Mutating a nanobody against a Streptomycetaceae RAMA domain

The target was a RAMA domain-containing protein from Streptomycetaceae: MTVVIRVSLPNATVETKTVGDDIHIDIRVAEDGSDSATSTTPGGLAPMLERGDLVAGEELYWSRPRLGVKHLATVLPNGWLQFDGKAYRTPSGAAVAAAHTAADGWTAWRRSRDGVIIGSLRNQD

The starting nanobody, numbered sequentially along its chain, was: QVQLQESGGGSVQPGGSLTLSCAASGYTFSDYNMGWFRQAPGKENEGVAAIFNFGGLTTYADSVKGRFTISRDNAKDTVYLRMNSLKPEDTAIYYCASTKNNPLNKDYMKYWGQGTQVTVSS

Structure prediction before any mutation:
Amino acid sequence: MTVVIRVSLPNATVETKTVGDDIHIDIRVAEDGSDSATSTTPGGLAPMLERGDLVAGEELYWSRPRLGVKHLATVLPNGWLQFDGKAYRTPSGAAVAAAHTAADGWTAWRRSRDGVIIGSLRNQD
Amino acid sequence: QVQLQESGGGSVQPGGSLTLSCAASGYTFSDYNMGWFRQAPGKENEGVAAIFNFGGLTTYADSVKGRFTISRDNAKDTVYLRMNSLKPEDTAIYYCASTKNNPLNKDYMKYWGQGTQVTVSS
């Protein structure tokens, strides 16, 4: 039997060790979104920054025409995304903050300079 | 009343150094990203350096990388721009500005300083 455990929380760390006949899984979640002291973890945009598909300081946007709203976010040098003064490790974290509900940031956010959906940059392989 | 007040401008010979300061008041400084912008005569205002309110992260225009250093002191509500190896092309009025958004985009700045002149000439 294969057990797959996926952690999708911002700033989450997972450690696994065997204790006797048991496997212990320790999941630690730092305070989400606004804690500048925890910026040492690379953000979800870091691979795009490394490839040059995104540039630090670059603007992303999410237009929600039905609500008459255009959200703006800034790509941070460590691959996090800053929205409304708070930093999120992933685009989805920023999108949830902007929408106040479940949202997929990889389909929500677009690169302002050309309108490309940032999820398309993620799948460049 | 929000105020951003630059100081430290002046004249210097090529290769010289200056440090600009920008004192903020009337708002919660630590909630904002800070940027330095400059405008040379006949040129558009351009972003030079920015420091985020998160993680001490900084970013720079290519023309100043390695020569300029932005820093902030949240206890003193002050942002600094240390400028080394100054060139005549750095001659401009320098402005500090603040935003909760992209701190290198002049169109998204919420608050602006009055500007301080930096002149680099022999």

Every structure and binding outcome here came from prediction, and nothing was measured.

The first step combined F52Y in CDR2 with T99G in CDR3, and the binder was predicted to underperform the starting design. Its F52 had rested against target T74, L76 and P77, while its T99 had no consistent partner. The variant could not be placed reliably, leaving the cause unclear.

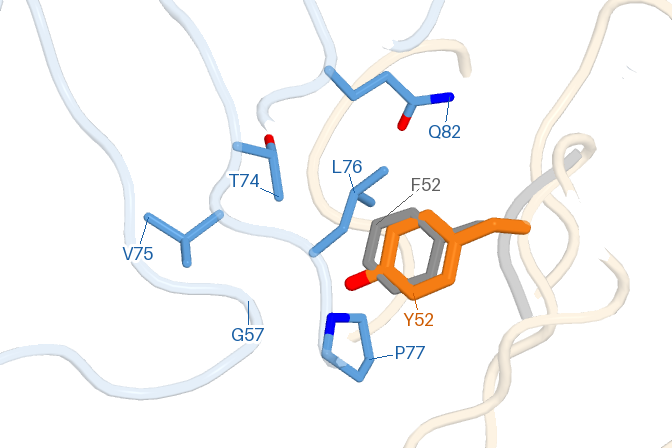
F52Y near target T74, L76 and P77, with the old side chain gray, the new one orange and target residues blue. Here and below, any dashes link polar atoms that lie close in one sampled model; some don't hold up in repeat predictions, and the text doesn't count them.

Introduced into the starting binder, F52Y and F54Y were a predicted setback for binding. Binder F54, also in CDR2, had lain against target S39, L76, W80 and A87. Each mutation added a hydroxyl beside a partly hydrophobic surface, but no dependable complex emerged to show how either was accommodated.

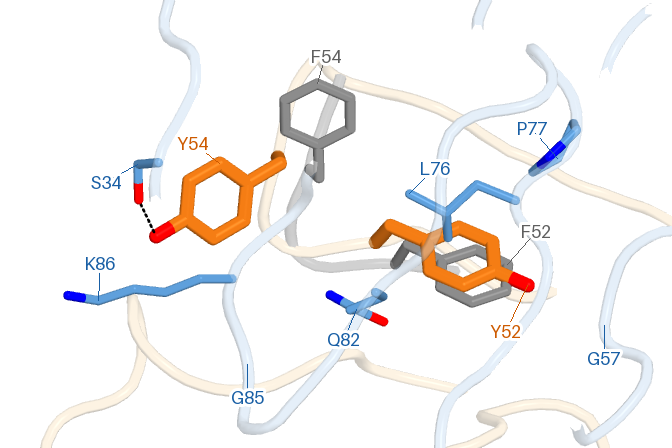
F54Y and F52Y near target L76, P77 and Q82.

When the binder took on F54T, G55K, K100T and Y108H, its predicted engagement was impaired. Beyond removing the ring at 54, these enlarged G55, which had grazed target S39, and replaced two CDR3 residues: K100, which lay against target D84, and Y108, which hydrogen-bonded to target E59 and touched L72. The pose was too uncertain to separate their effects.

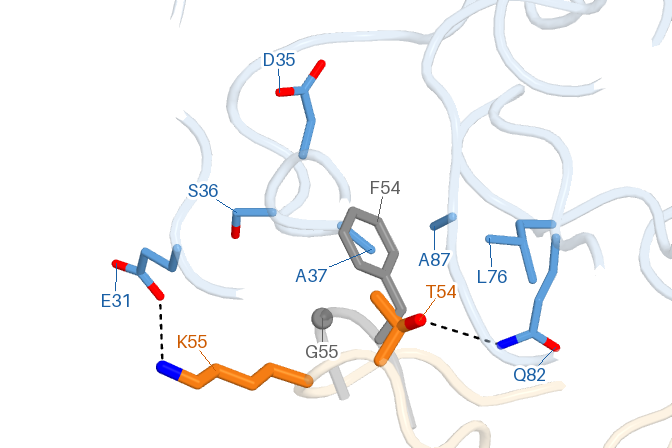
F54T and G55K near target D35, S36, L76 and A87.

For N33R, F54L, N102S and Y108F, predicted binding was lower. Binder N33 in CDR1 had hydrogen-bonded to target Q82, and binder N102 in CDR3 to target T74 and the backbone of G57. Disturbing these while removing the ring at 54 and the hydroxyl at 108 may have cost too much, although the model offered no trustworthy pose.

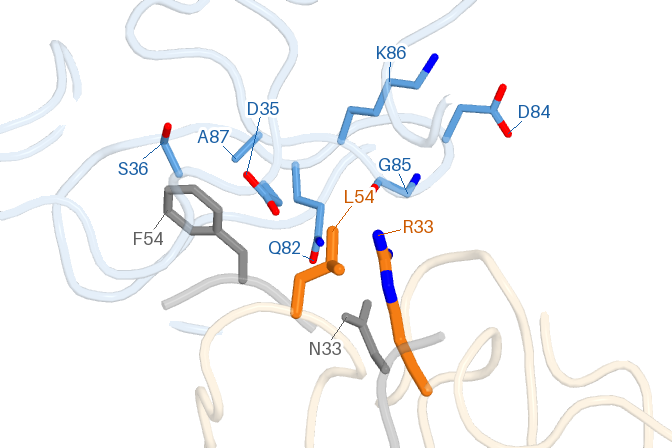
F54L and N33R near target Q82, D84 and A87.

With L57F and D107Y included, the binder was predicted to outbind the starting design by a wide margin, and it became the best design so far. In CDR2, F57 met the same target residues as the leucine, L76, P77 and N78, and a broad ring plausibly covered that patch better. Position 107 in CDR3 had no lasting contact before or after. The gain came although binder F52 left target P77 and binder N102 lost its backbone hydrogen bond to T74. This step alone could not divide the credit.

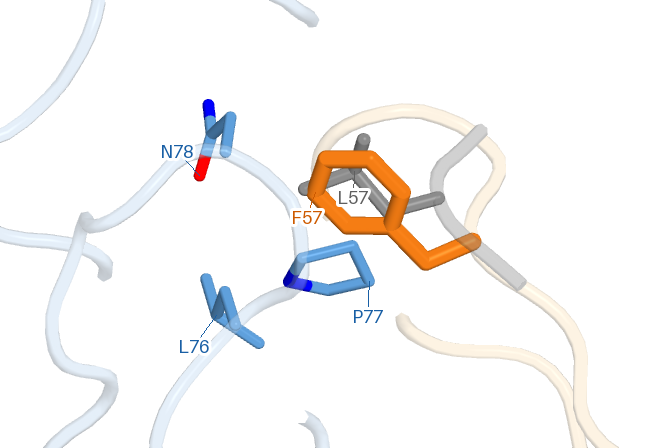
L57F beside target L76, P77 and N78.

Introduced into this new binder, F52H was a large predicted setback. The phenylalanine had been in contact with target T74, L76 and Q82. Histidine is smaller and more polar, so it probably suited the leucine surface poorly, though the variant's placement was unreliable.

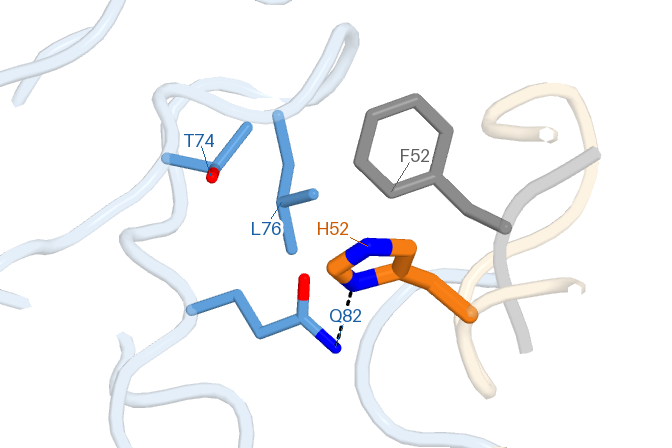
F52H near target T74, L76 and Q82.

When the best design so far took on F54Y and T99G, its predicted engagement was severely impaired. Y54 kept the phenylalanine's contacts with target D35, A37, T38, L76, W80 and A87, and added S36 and hydrogen bonds to N78 and the S39 backbone. These contacts did not explain the loss. Binder position 99 stayed out of contact, but glycine there may have loosened CDR3.

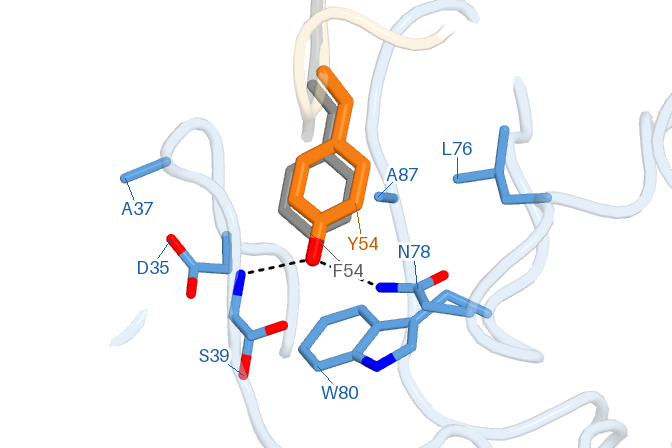
F54Y among target D35, A37, S39, N78 and W80.

For F52Y, F54Y, Y108R and M109Q, predicted binding was higher, and all four were carried forward. Binder R108 replaced the tyrosine's hydrogen bond to target E59 with a salt bridge and still lay against L72. That suited arginine, which has a charged tip on a long nonpolar stem. Y52 retained target T74 and L76, Y54 touched S36, L76 and A87, and position 109 in CDR3 had no regular partner. The salt bridge was a plausible source of the gain but was not isolated. The two tyrosines, unfavorable together in the starting design, were tolerated in this setting.

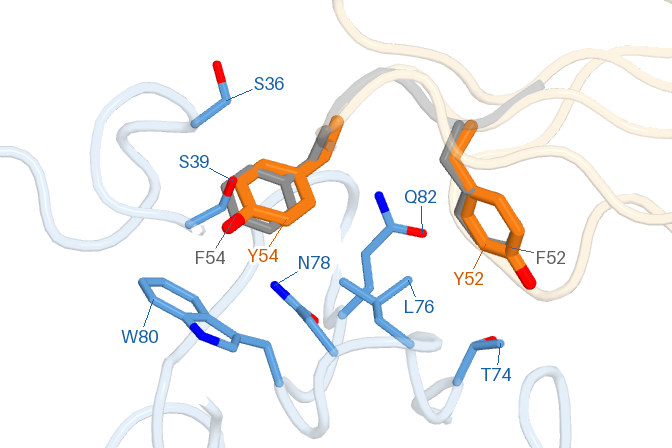
F54Y and F52Y near target S36, T74, L76 and W80.

With L104F included, the binder was predicted to outbind the best design so far, and the mutation was kept. Neither residue at this CDR3 position made steady contact with the target, so direct contacts offered no explanation. The ring may have helped organize the loop.

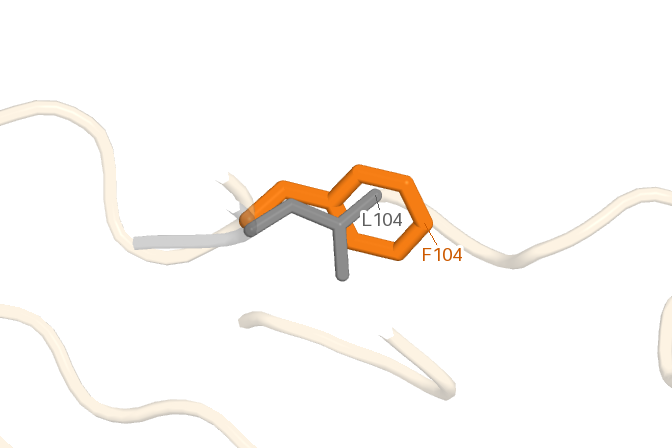
L104F, with the old binder laid onto the new pose and no target residue close enough to draw.

Introduced together, Y54F, G56N, Y107G and R108Y were a large predicted setback. F54 stayed on target L76, W80 and A87 but lacked the hydrogen bond Y54 had by then formed to the A37 backbone. Y108 traded the salt bridge with target E59 for a hydrogen bond, while binder positions 56 and 107 had no stable contacts. Binder K100 also lost a salt bridge to target D84, and N102 its regained backbone bond to T74. New contacts from binder Y52 to Q82 and K100 to the G85 backbone apparently did not compensate.

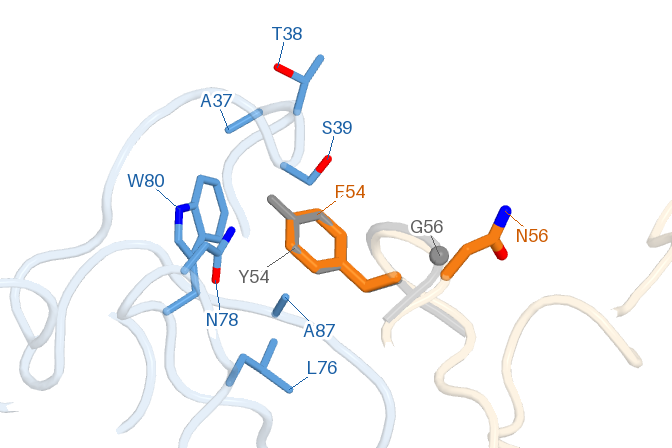
Y54F and G56N near target A37, S39, L76 and W80.

When the binder took on Y54A alone, its predicted engagement was greatly impaired. The tyrosine had spanned target L76, W80 and A87 and the loop from S36 to T38. Alanine only brushed S34, D35 and A87, and the binder shifted position, suggesting that the large side chain had anchored it.

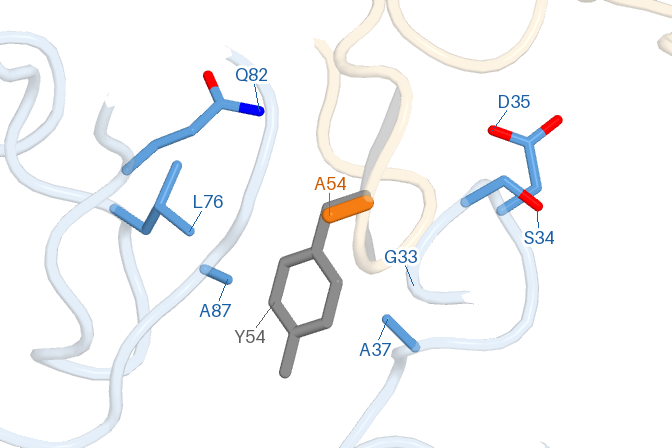
Y54A near target S34, D35, L76 and A87.

For K110A, predicted binding was about steady, and the mutation was not kept. This CDR3 position had no persistent target contact in either form. Binder K100 exchanged its salt bridge with target D84 for a backbone hydrogen bond to G85, which suggested that this bridge was replaceable.

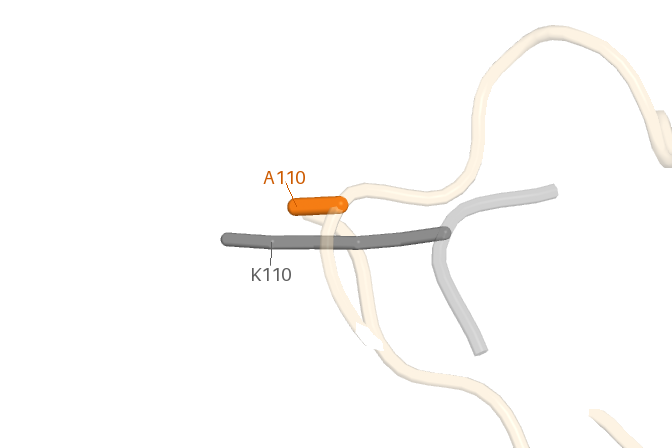
K110A, with no target residue close enough to draw.

With only Y54F included, the binder was predicted to track the best design so far closely, and tyrosine was retained. F54 lost the hydrogen bond to target A37 but still covered S36, L76, W80 and A87. Set beside the alanine result, this implied that the ring mattered and the hydroxyl was optional. It also pointed to the accompanying mutations as the likelier cause of the large loss seen with G56N, Y107G and R108Y.

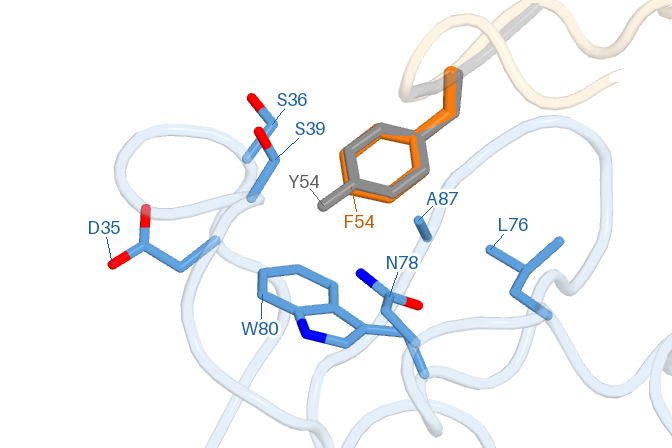
Y54F among target S36, S39, L76, W80 and A87.

Introduced as a set, G26V, Y27I, Y54F and R108L were a predicted setback. Binder L108 kept contact with target L72 but could not pair with E59, and the bonds from binder K100 to D84 and from the N102 backbone to T74 also disappeared. Since Y54F alone had been neutral, the missing charge was a reasonable suspect. The CDR1 mutations at 26 and 27, though out of contact, could also have altered their loop.

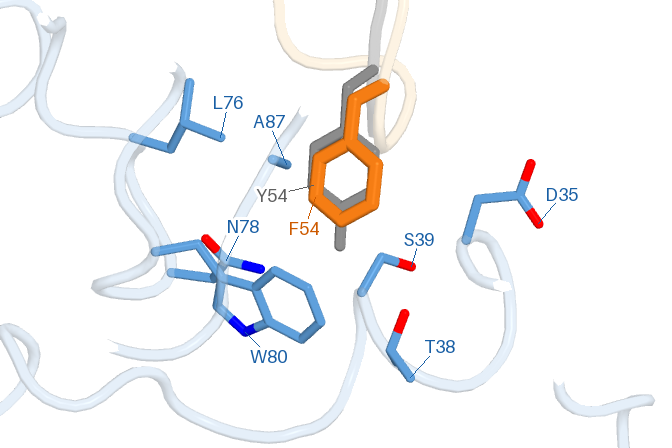
Y54F near target D35, S39, L76 and W80.

When the binder took on G26P, D31N, K100R and R108S, its predicted engagement was sharply impaired. Serine could not replace the salt bridge from binder R108 to target E59, whereas R100 preserved the charge that had faced D84. In CDR1, proline restricted the backbone, and D31 had only skimmed target G85. With no credible pose, the loss could not be assigned.

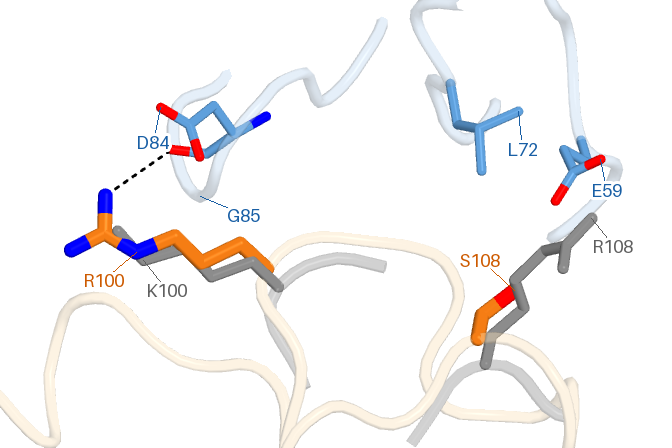
K100R and R108S near target E59, L72, D84 and G85.

For Y54F and N101G, predicted binding was lower. F54 kept its main hydrophobic contacts, and binder N101 in CDR3 had only grazed target L72 and T74. However, its neighbor N102 lost both its backbone hydrogen bond and its packing with T74. Glycine was the likelier cause, perhaps by making this stretch too flexible.

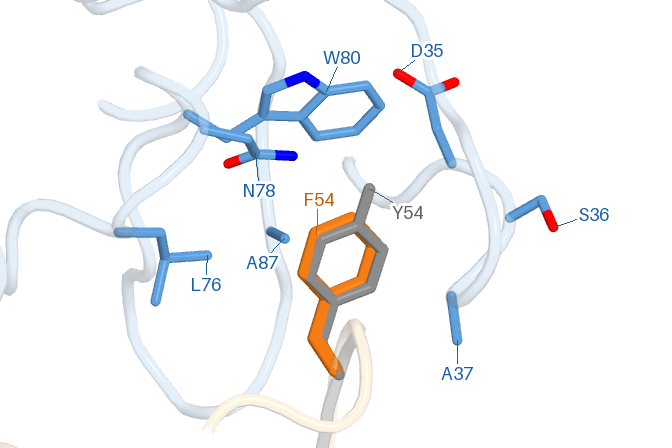
Y54F near target S36, A37, L76 and W80.

With the reversion F57L included, the binder was predicted to fall far short of the best design so far. Leucine still touched target L76 and P77 but no longer reached N78. The pose moved, and the K100 salt bridge and N102 backbone bond were lost on the binder. This single mutation supported the ring at 57 as a major contributor to the earlier gain with D107Y.

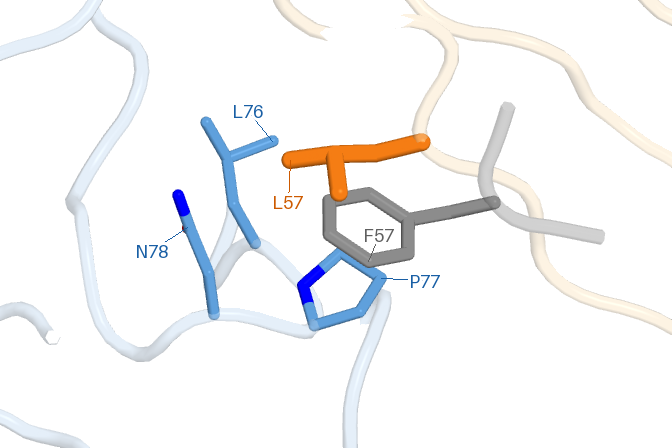
F57L beside target L76, P77 and N78.

Introduced together, Y27F, T28V, N53S and F57L were a large predicted setback, and the complex could not be modelled with confidence. Binder N53 in CDR2 had hydrogen-bonded to target Q82 and the G85 backbone, which the shorter serine might not reach. Binder positions 27 and 28 had lacked steady contacts. F57L was already costly alone, so the other mutations could not be judged.

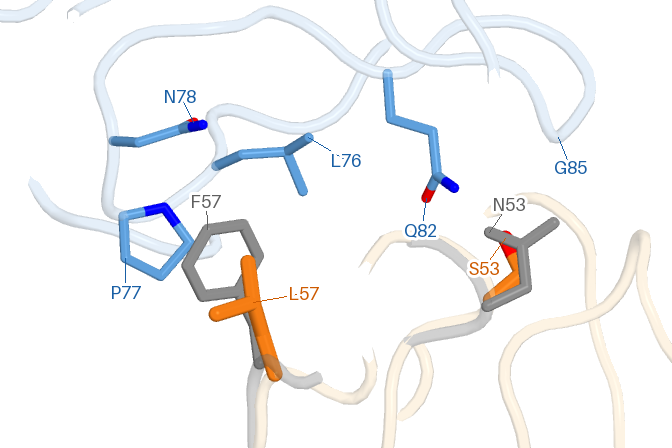
F57L and N53S near target L76, P77, Q82 and G85, with the variant laid onto the earlier design's pose.

The best design overall carried F52Y, F54Y, L57F, L104F, D107Y, Y108R and M109Q. It had a confidently modelled interface and was predicted to bind far better than the start: QVQLQESGGGSVQPGGSLTLSCAASGYTFSDYNMGWFRQAPGKENEGVAAIYNYGGFTTYADSVKGRFTISRDNAKDTVYLRMNSLKPEDTAIYYCASTKNNPFNKYRQKYWGQGTQVTVSS

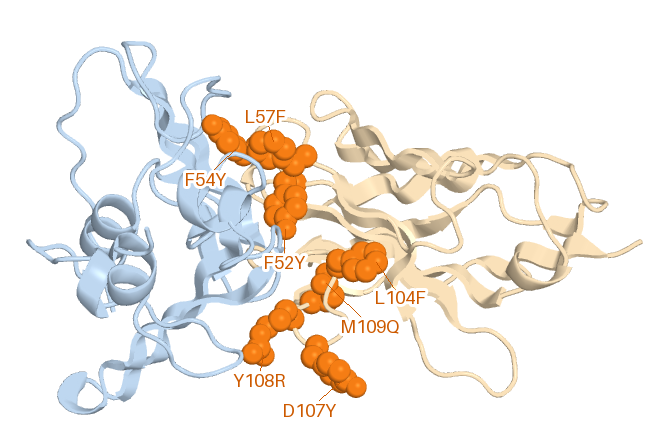
The final complex, with the target pale blue, the binder pale orange and side chains that differ from the start as orange spheres.

Against this target, the predictions favored aromatic CDR2 side chains gathered around target L76: phenylalanine at binder position 57 over P77 and N78, tyrosine or phenylalanine at 54 against W80 and A87, and either ring at 52 beside T74, depending on the surrounding mutations. They also favored arginine at binder 108 facing target E59 and L72, though it was never tested alone, and phenylalanine at 104 outside the direct interface. The best design kept binder N33 and N53 bonded to target Q82, N102 bonded to G57 and T74, and K100 beside D84, none of which was mutated singly. The clearest changes to avoid were histidine at binder 52, alanine at 54 and leucine at 57. Glycine at 99, 101 or 107 in CDR3 also accompanied predicted losses, always alongside other mutations.